Biochemist: The target is an acyltransferase from Odoribacter laneus.

Target sequence: MKKFLKKIINSFIKWHYRECVTFIGENHKLYYSTKIHKTQDSEIVLHSNTRIHGLISCRFGGKVEMGPWSQLGPGSKILCSNSVSVGAYTAIAQNVTICDNNNHPVDPEFRRKMRLTPEGHEMRSWHYAENKPIVIGENVWVGENVRICKGVTIGDNSVIGACSVVTKDVPSNAIAAGNPARIVKTDIHLRKY

Starting minibinder: SSEEEALEEARLELFRELKRALNEDHEEYKREYGGPNAPLYVNSGAGATDEEMRELARRLQRQ

Folding the sequences together gives this model.
């Protein structure tokens, strides 16, 4: 009974977002918790067997691509105004933030002007924040409560420890953790388990 | 049959509620972040008529 209801809800939500999302392949899983927002000039691509519990927001010509069998966990967000790509088999746990921009400009005078601008005005938008692409490789495990900052590349098979803030690239086959994240292990693909 | 029609109506009502909730979330998002760019957002609820939702309900009954 619960499984049947979940399939109907998934089918409707997938159908509802048919103008926002380019679905490639089959078995995309969307949930009542799923929130997807995009501007007309942006693109969101979901490949086969993706699971999206959280939020994807793609604005100002940005592009989000989720590879096959990847997932965005509950409470997690992709906030894109340039490019965010997630490789196949990558698991993004709960309450993760992946944001390819700064939200607000660093310049103090610009920020003061923003405070004096009415809410909803273009000056308050992400449009004026610096952005750089984020690339998350294949078979990556991003722990809960992680933040991935603009311009970061995370290599294949790597693990990001829970509660980390990733401000720099992480090589393939590595474990990174901390705030800011540091490489704590390498060559995890060569270890005996 | 009257049982099939009852199931179709129940699914249609569920879809109406889902559509309302998703559209409200979208409108709230546009109010908070849209500003002069609000018209540039894709309106995710723009195309869903009762007829389209009823057709979806019928299609899902066949599974």
């Amino acid at each position: 009974m619960k499984k049947f209801l979940k399939k109907i809800i998934n089918s409707f939500i997938k159908w509802h977002y048919r103008e926002c999302v380019t679905f490639i392949g089959e078995n995309h899983k969307l949930y009542y918790s799923t929130k997807i927002h995009k501007t007309q000039d942006s693109e969101i691509v979901l490949h086969s067997n993706t699971r999206i519990h959280g939020l994807i927001s793609c604005r100002f010509g940005g592009k989000v691509e989720m590879g096959p069998w990847s997932q965005l966990g509950p409470g997690s967000k992709i906030l894109c105004s340039n490019s965010v790509s997630v490789g196949a088999y990558t698991a993004i746990a709960q309450n993760v933030t992946i944001c390819d921009n700064n939200n607000h400009p660093v310049d103090p005078e610009f920020r003061r002007k923003m405070r004096l601008t009415p809410e909803g005005h273009e000056m308050r938008s992400w449009h004026y924040a610096e952005n750089k692409p984020i690339v998350i490789g294949e078979n990556v495990w991003v722990g809960e409560n992680v933040r991935i900052c603009k311009g970061v590349t995370i290599g294949d098979n790597s693990v990001i420890g829970a509660c980390s803030v990733v401000t720099k690239d992480v090589p393939s086959n590595a474990i990174a953790a901390g705030n800011p994240a540091r490489i704590v292990k390498t060559d995890i693909h060569l270890r005996k388990y | 049959s009257s049982e099939e029609e009852a199931l179709e109506e129940a699914r249609l009502e569920l879809f109406r509620e889902l559509k309302r909730a998703l559209n409200e979330d979208h409108e709230e998002y546009k109010r908070e972040y849209g500003g002069p760019n609000a018209p540039l957002y894709v309106n995710s609820g723009a195309g869903a008529t009762d007829e389209e939702m009823r057709e979806l309900a019928r299609r899902l009954q066949r599974q």

Structural biologist: Every structure and outcome we discuss is predicted, and none comes from measurement.

Biochemist: The first design changes the binder's L to K at position 14 and H to E at position 26. What happens?

Structural biologist: L14 grazes target L5, I8 and I9, and H26 grazes target H37, both from the first helix. The pair is predicted to be very harmful, leaving no reliable binding pose. Either new charge could be responsible. The starting design remains the baseline.

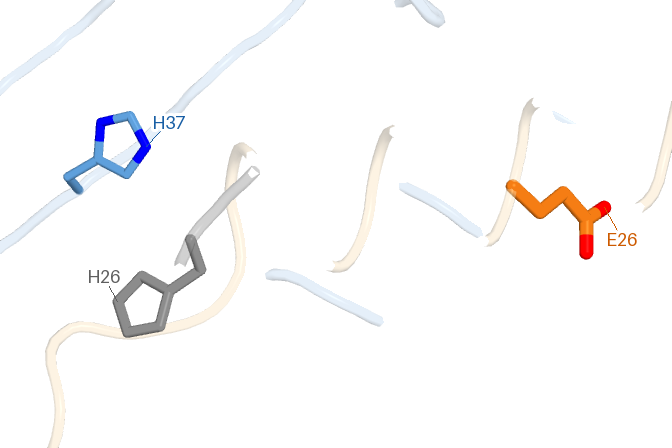
H to E at position 26, overlaid on the baseline pose near target H37, with the old side chain gray, the new one orange and target residues blue. Only one of the repeated predictions is pictured each time, with dashes for its possible hydrogen bonds; a bond that most other predictions lack is treated as absent in the text.

Biochemist: What about Y to W at position 41?

Structural biologist: Y41, in the binder's loop, lies against target K38, T39 and R59 and hydrogen-bonds to R59. The modelled interaction gets much weaker, with no dependable placement. This baseline may not tolerate a larger ring or losing the hydroxyl.

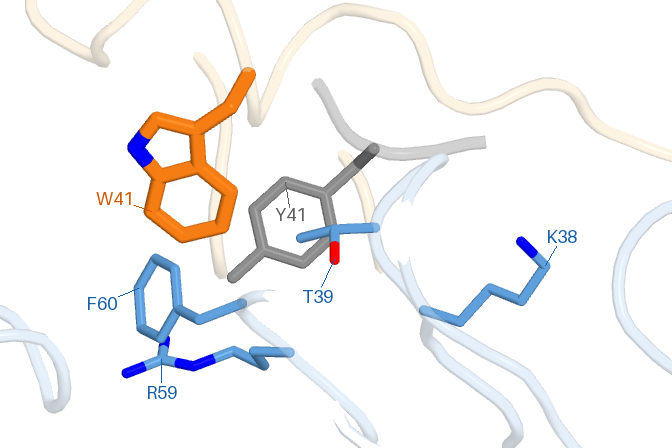
Y to W at position 41, overlaid on the baseline pose with target K38, T39, R59 and F60.

Biochemist: And L to K at position 14 alone?

Structural biologist: That leucine lightly touches target L5, I8 and I9. Replacing it is expected to reduce affinity sharply, and the pose is uncertain. Lysine is therefore damaging by itself, probably because it brings charge to a hydrophobic patch.

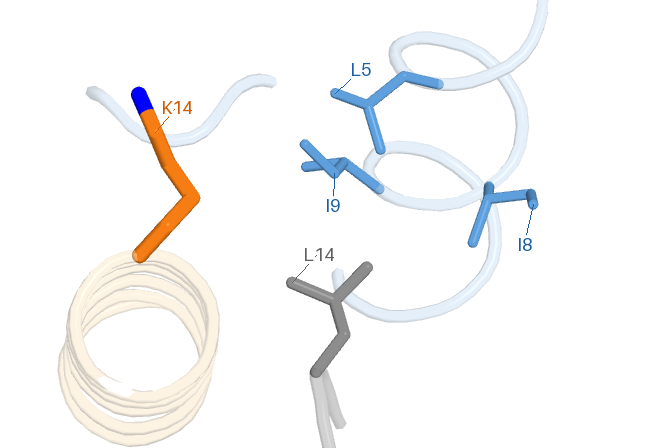
L to K at position 14, overlaid on the baseline pose with target L5, I8 and I9.

Biochemist: Suppose L to P at position 22 accompanies Y to W at position 41?

Structural biologist: L22, in the first helix, meets target F12 and H16, while Y41 meets target K38, T39 and R59. The predicted effect is strongly negative, and no convincing complex emerges. Proline may distort the helix, but the tryptophan is already damaging alone.

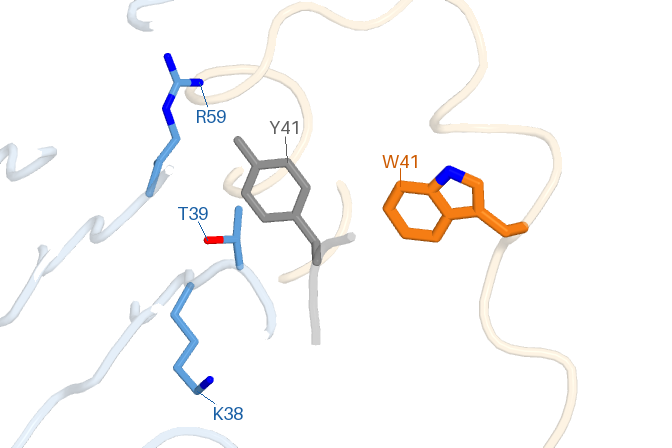
Y to W at position 41, overlaid on the baseline pose with target K38, T39 and R59.

Biochemist: How does F to M at position 15 fare?

Structural biologist: F15 reaches from the first helix to target I8 and F12. The mutation is predicted to be very harmful, and the binder's placement becomes unreliable. Methionine is hydrophobic too, so this patch seems to need a broad, rigid ring.

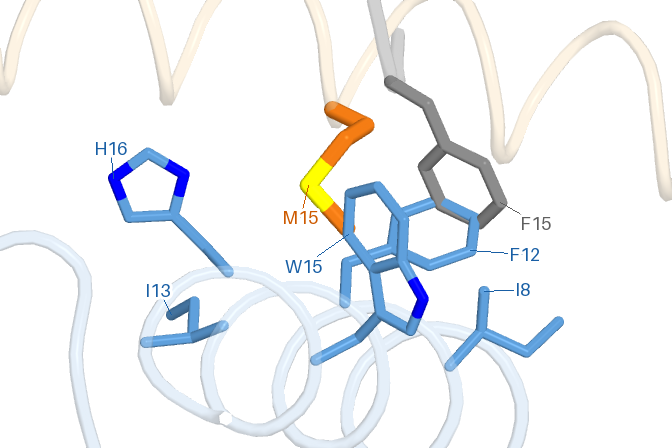
F to M at position 15, with target I8, F12, I13, W15 and H16.

Biochemist: What about G to K at position 34 with A to G at position 48?

Structural biologist: G34 ends the first helix and brushes target G120, while A48 in the loop rests on target W15. The modelled interaction gets far weaker, with no trustworthy pose. Losing alanine's methyl could cost packing, or lysine could hinder a turn that glycine allows; this design cannot separate them.

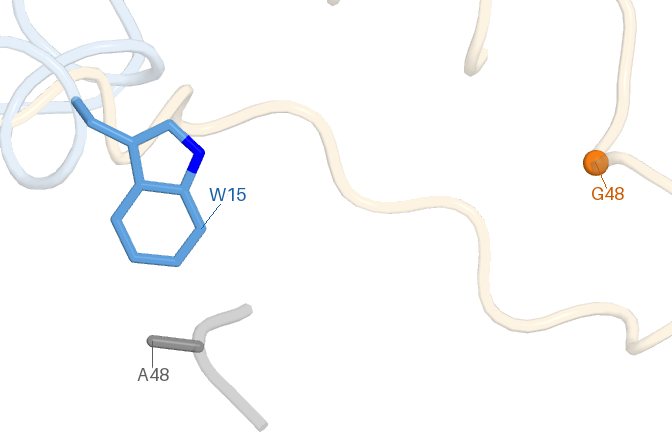
A to G at position 48, overlaid on the baseline pose with target W15.

Biochemist: And R to I at position 11?

Structural biologist: R11, in the first helix, leans on target I8. This mutation is expected to enhance affinity greatly, and the design becomes the baseline. Isoleucine keeps that contact and adds target F4, so a nonpolar side chain probably suits this greasy helix face better than a charged one. Elsewhere, binder L22 gains target I13, and binder P39 gains target T39 and F60.

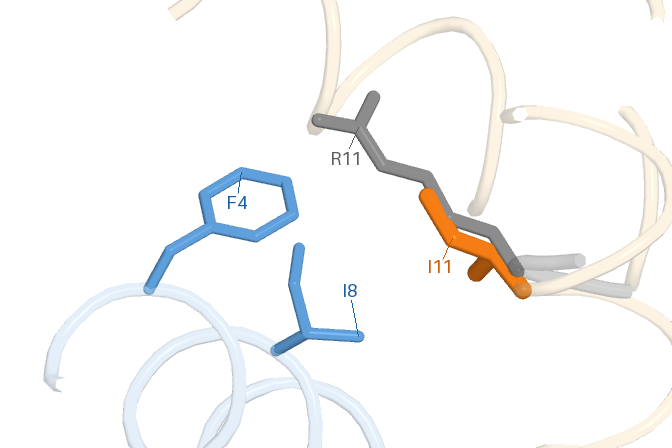
R to I at position 11, with target F4 and I8.

Biochemist: What follows from L to R at position 22 with V to Q at position 42?

Structural biologist: L22 now contacts target F12, I13 and H16. In the loop, V42 nestles among target E19, C20, K38 and Q40, with a backbone hydrogen bond to K38. The predicted effect is severely negative, and the pose is unresolved. Both mutations put longer, polar side chains into packed sites, so either could be the cause.

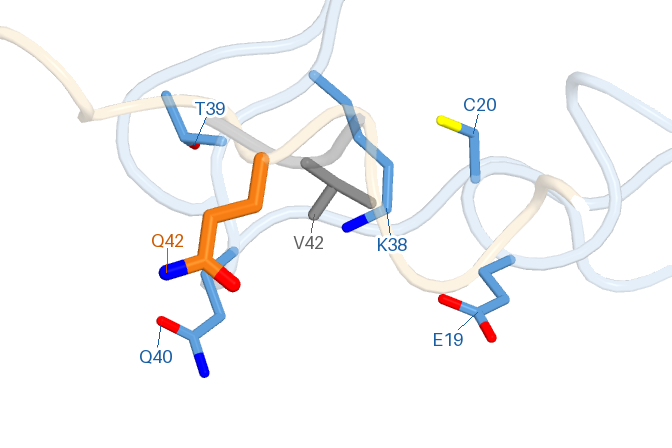
V to Q at position 42, overlaid on the baseline pose with target E19, C20, K38, T39 and Q40.

Biochemist: How about L to V at position 22?

Structural biologist: Compared with leucine against target F12, I13 and H16, valine is predicted to be harmful. It retains only H16, apparently being too short to reach the hydrophobic pair. A new salt bridge between binder D25 and target K35 does not compensate.

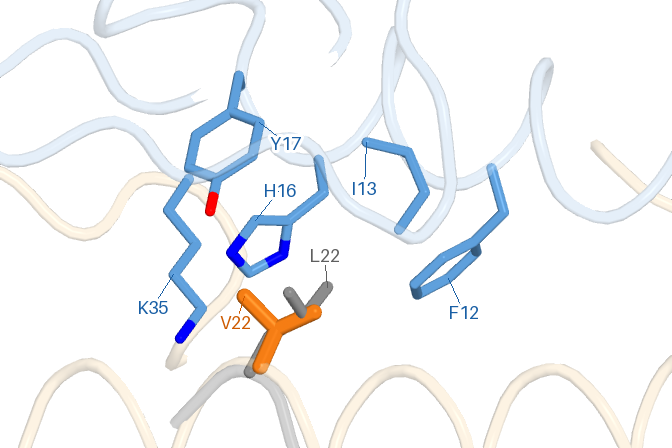
L to V at position 22, with target F12, I13, H16, Y17 and K35.

Biochemist: And L to Y at position 22?

Structural biologist: Starting from the same leucine contacts, the modelled interaction gets weaker. Tyrosine touches target I13, H16, Y17, Y32 and K35, and hydrogen-bonds to the target backbone at Y31, Y32 and T34. However, it misses target F12, and binder S44 loses its packing against target Y17 and its bond to the E19 backbone. Valine also misses F12, suggesting that this contact matters more than the additions.

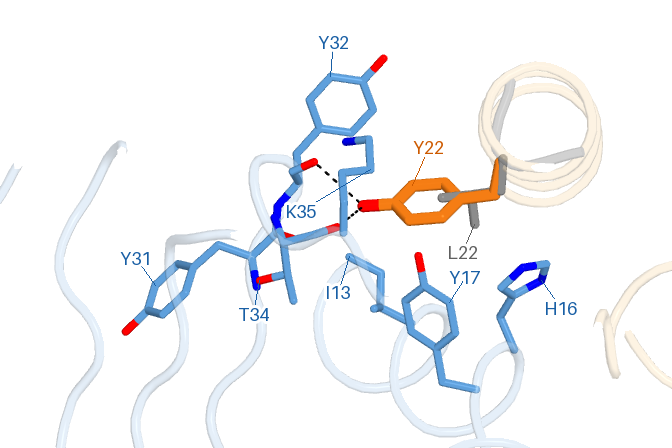
L to Y at position 22, with target I13, H16, Y17, Y31, Y32, T34 and K35.

Biochemist: What about Y to R at position 41 with S to T at position 44?

Structural biologist: Y41 lies along target K38, T39 and R59. S44, also in the loop, touches target Y17 and E19 and hydrogen-bonds to the target backbone at H16, E19 and C20. Together the mutations are expected to reduce affinity greatly. R41 only skims target K38, T39 and Q40, and T44 only skims target H16. Binder P39 lets go of target T39, and binder L40 of target Q40. Arginine may be repelled by its positive neighbours, or threonine's methyl may crowd a tight site.

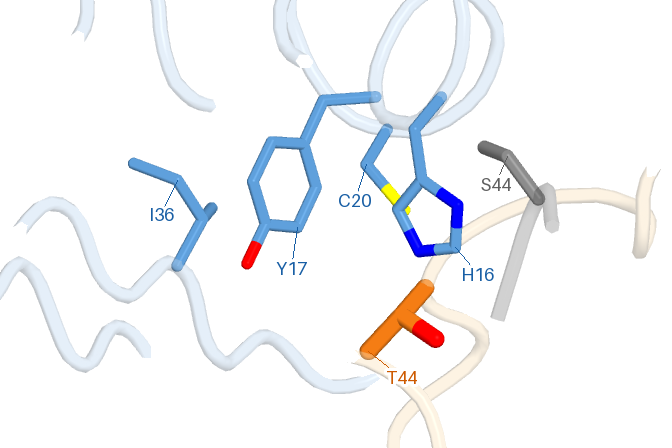
S to T at position 44, with the old binder overlaid on the new pose near target H16, Y17, C20 and I36.

Biochemist: What does Y to W at position 41 do on the current baseline?

Structural biologist: The tyrosine still contacts target K38, T39 and R59, hydrogen-bonding to R59. Here tryptophan is predicted to be helpful, and it joins the baseline. It gives up that bond but keeps the packing and adds target H37. Binder H26 now packs against and hydrogen-bonds to H37, while binder D25 loses its bond there. Only I11 distinguishes this from the earlier design with tryptophan alone, so perhaps a better anchored helix lets the loop accommodate the larger ring.

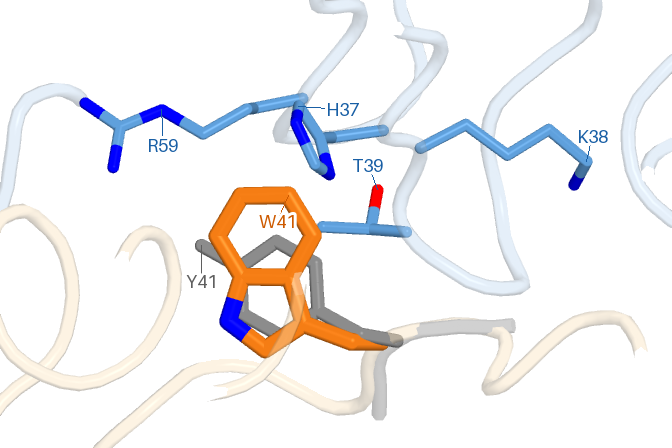
Y to W at position 41, with target H37, K38, T39 and R59.

Biochemist: And L to A at position 60?

Structural biologist: L60, in the second helix, sits against target I8 and S11. The predicted effect is strongly negative. Alanine scarcely reaches I8, and binder L18 and L22 lose target I9 and I13 respectively, despite new contacts elsewhere with target K7, H16 and K35. Leucine's bulk probably helps seat both binder helices.

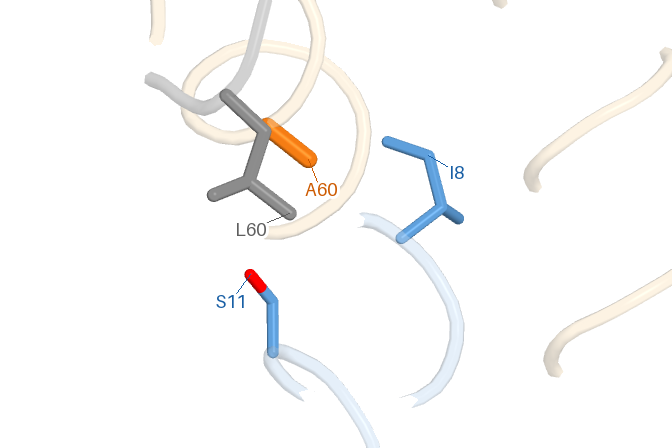
L to A at position 60, with target I8 and S11.

Biochemist: What about G to D at position 47 with Q to M at position 61?

Structural biologist: Neither G47 in the loop nor Q61 in the second helix touches the target consistently. The modelled interaction gets stronger, and both mutations enter the baseline. The new residues make no lasting contact either, so contacts do not explain the gain, and neither mutation can be credited alone.

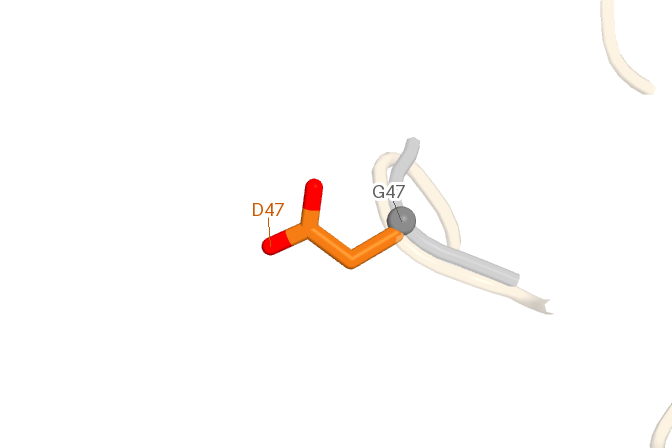
G to D at position 47, with no target residue close enough to draw.

Biochemist: How does V to W at position 42 fare?

Structural biologist: V42 fits among target E19, C20, K38 and Q40. Tryptophan is predicted to be very harmful, so valine stays. W42 keeps E19, C20 and the backbone bond to K38, but loses packing with K38 and Q40. Binder L22 loses target F12, and binder H26 loses target H37, although other contacts form with target H37 and R59. The ring is probably too large and shifts the binder.

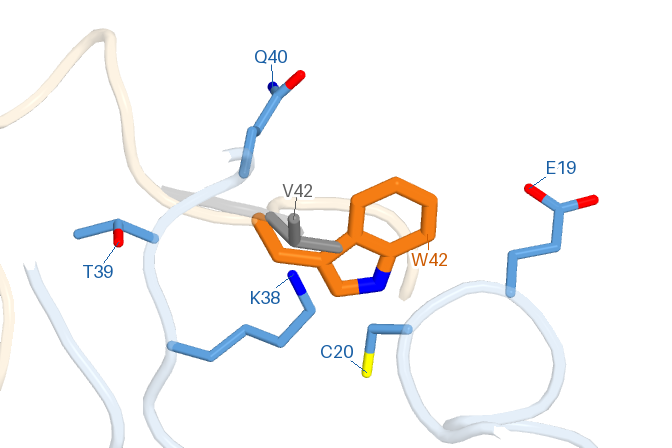
V to W at position 42, with target E19, C20, K38, T39 and Q40.

Biochemist: Which design is best overall?

Structural biologist: It combines R to I at position 11, Y to W at position 41, G to D at position 47 and Q to M at position 61. Its modelled interaction is far stronger than the starting design's, and its interface is confidently predicted.

Final sequence: SSEEEALEEAILELFRELKRALNEDHEEYKREYGGPNAPLWVNSGADATDEEMRELARRLMRQ

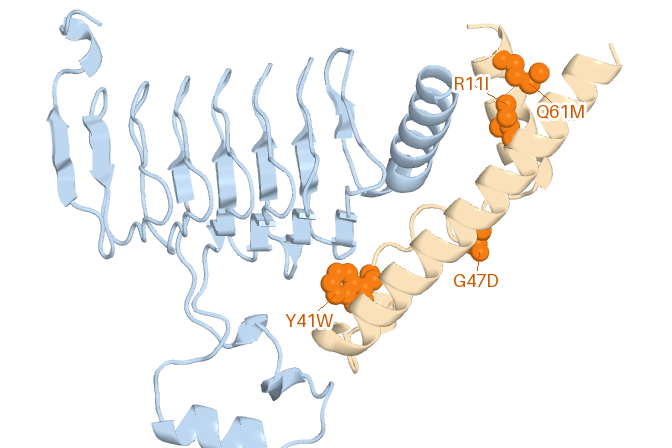
The whole final complex, with the target pale blue, the binder pale orange and side chains that differ from the start as orange spheres.

Biochemist: So what does this target want from a binder?

Structural biologist: The predictions favor hydrophobic cover for the target helix bearing F4, I8, F12 and W15. On the binder, that means isoleucine at 11, an aromatic ring at 15 and leucines at 22 and 60, supported by L18, A48, M53 and L56.

They also favor a binder loop that pairs its backbone with target K38 and Q40, with compact valine at 42, serine at 44 bonding to the target backbone, and an aromatic residue at 41. Tryptophan is preferred there only with I11 present. Nearby, binder H26 and Y29 cover target H37.

They argue against lysine at binder position 14, methionine at 15, a small residue at 60, bulk at 42, and replacements at 22 that give up target F12.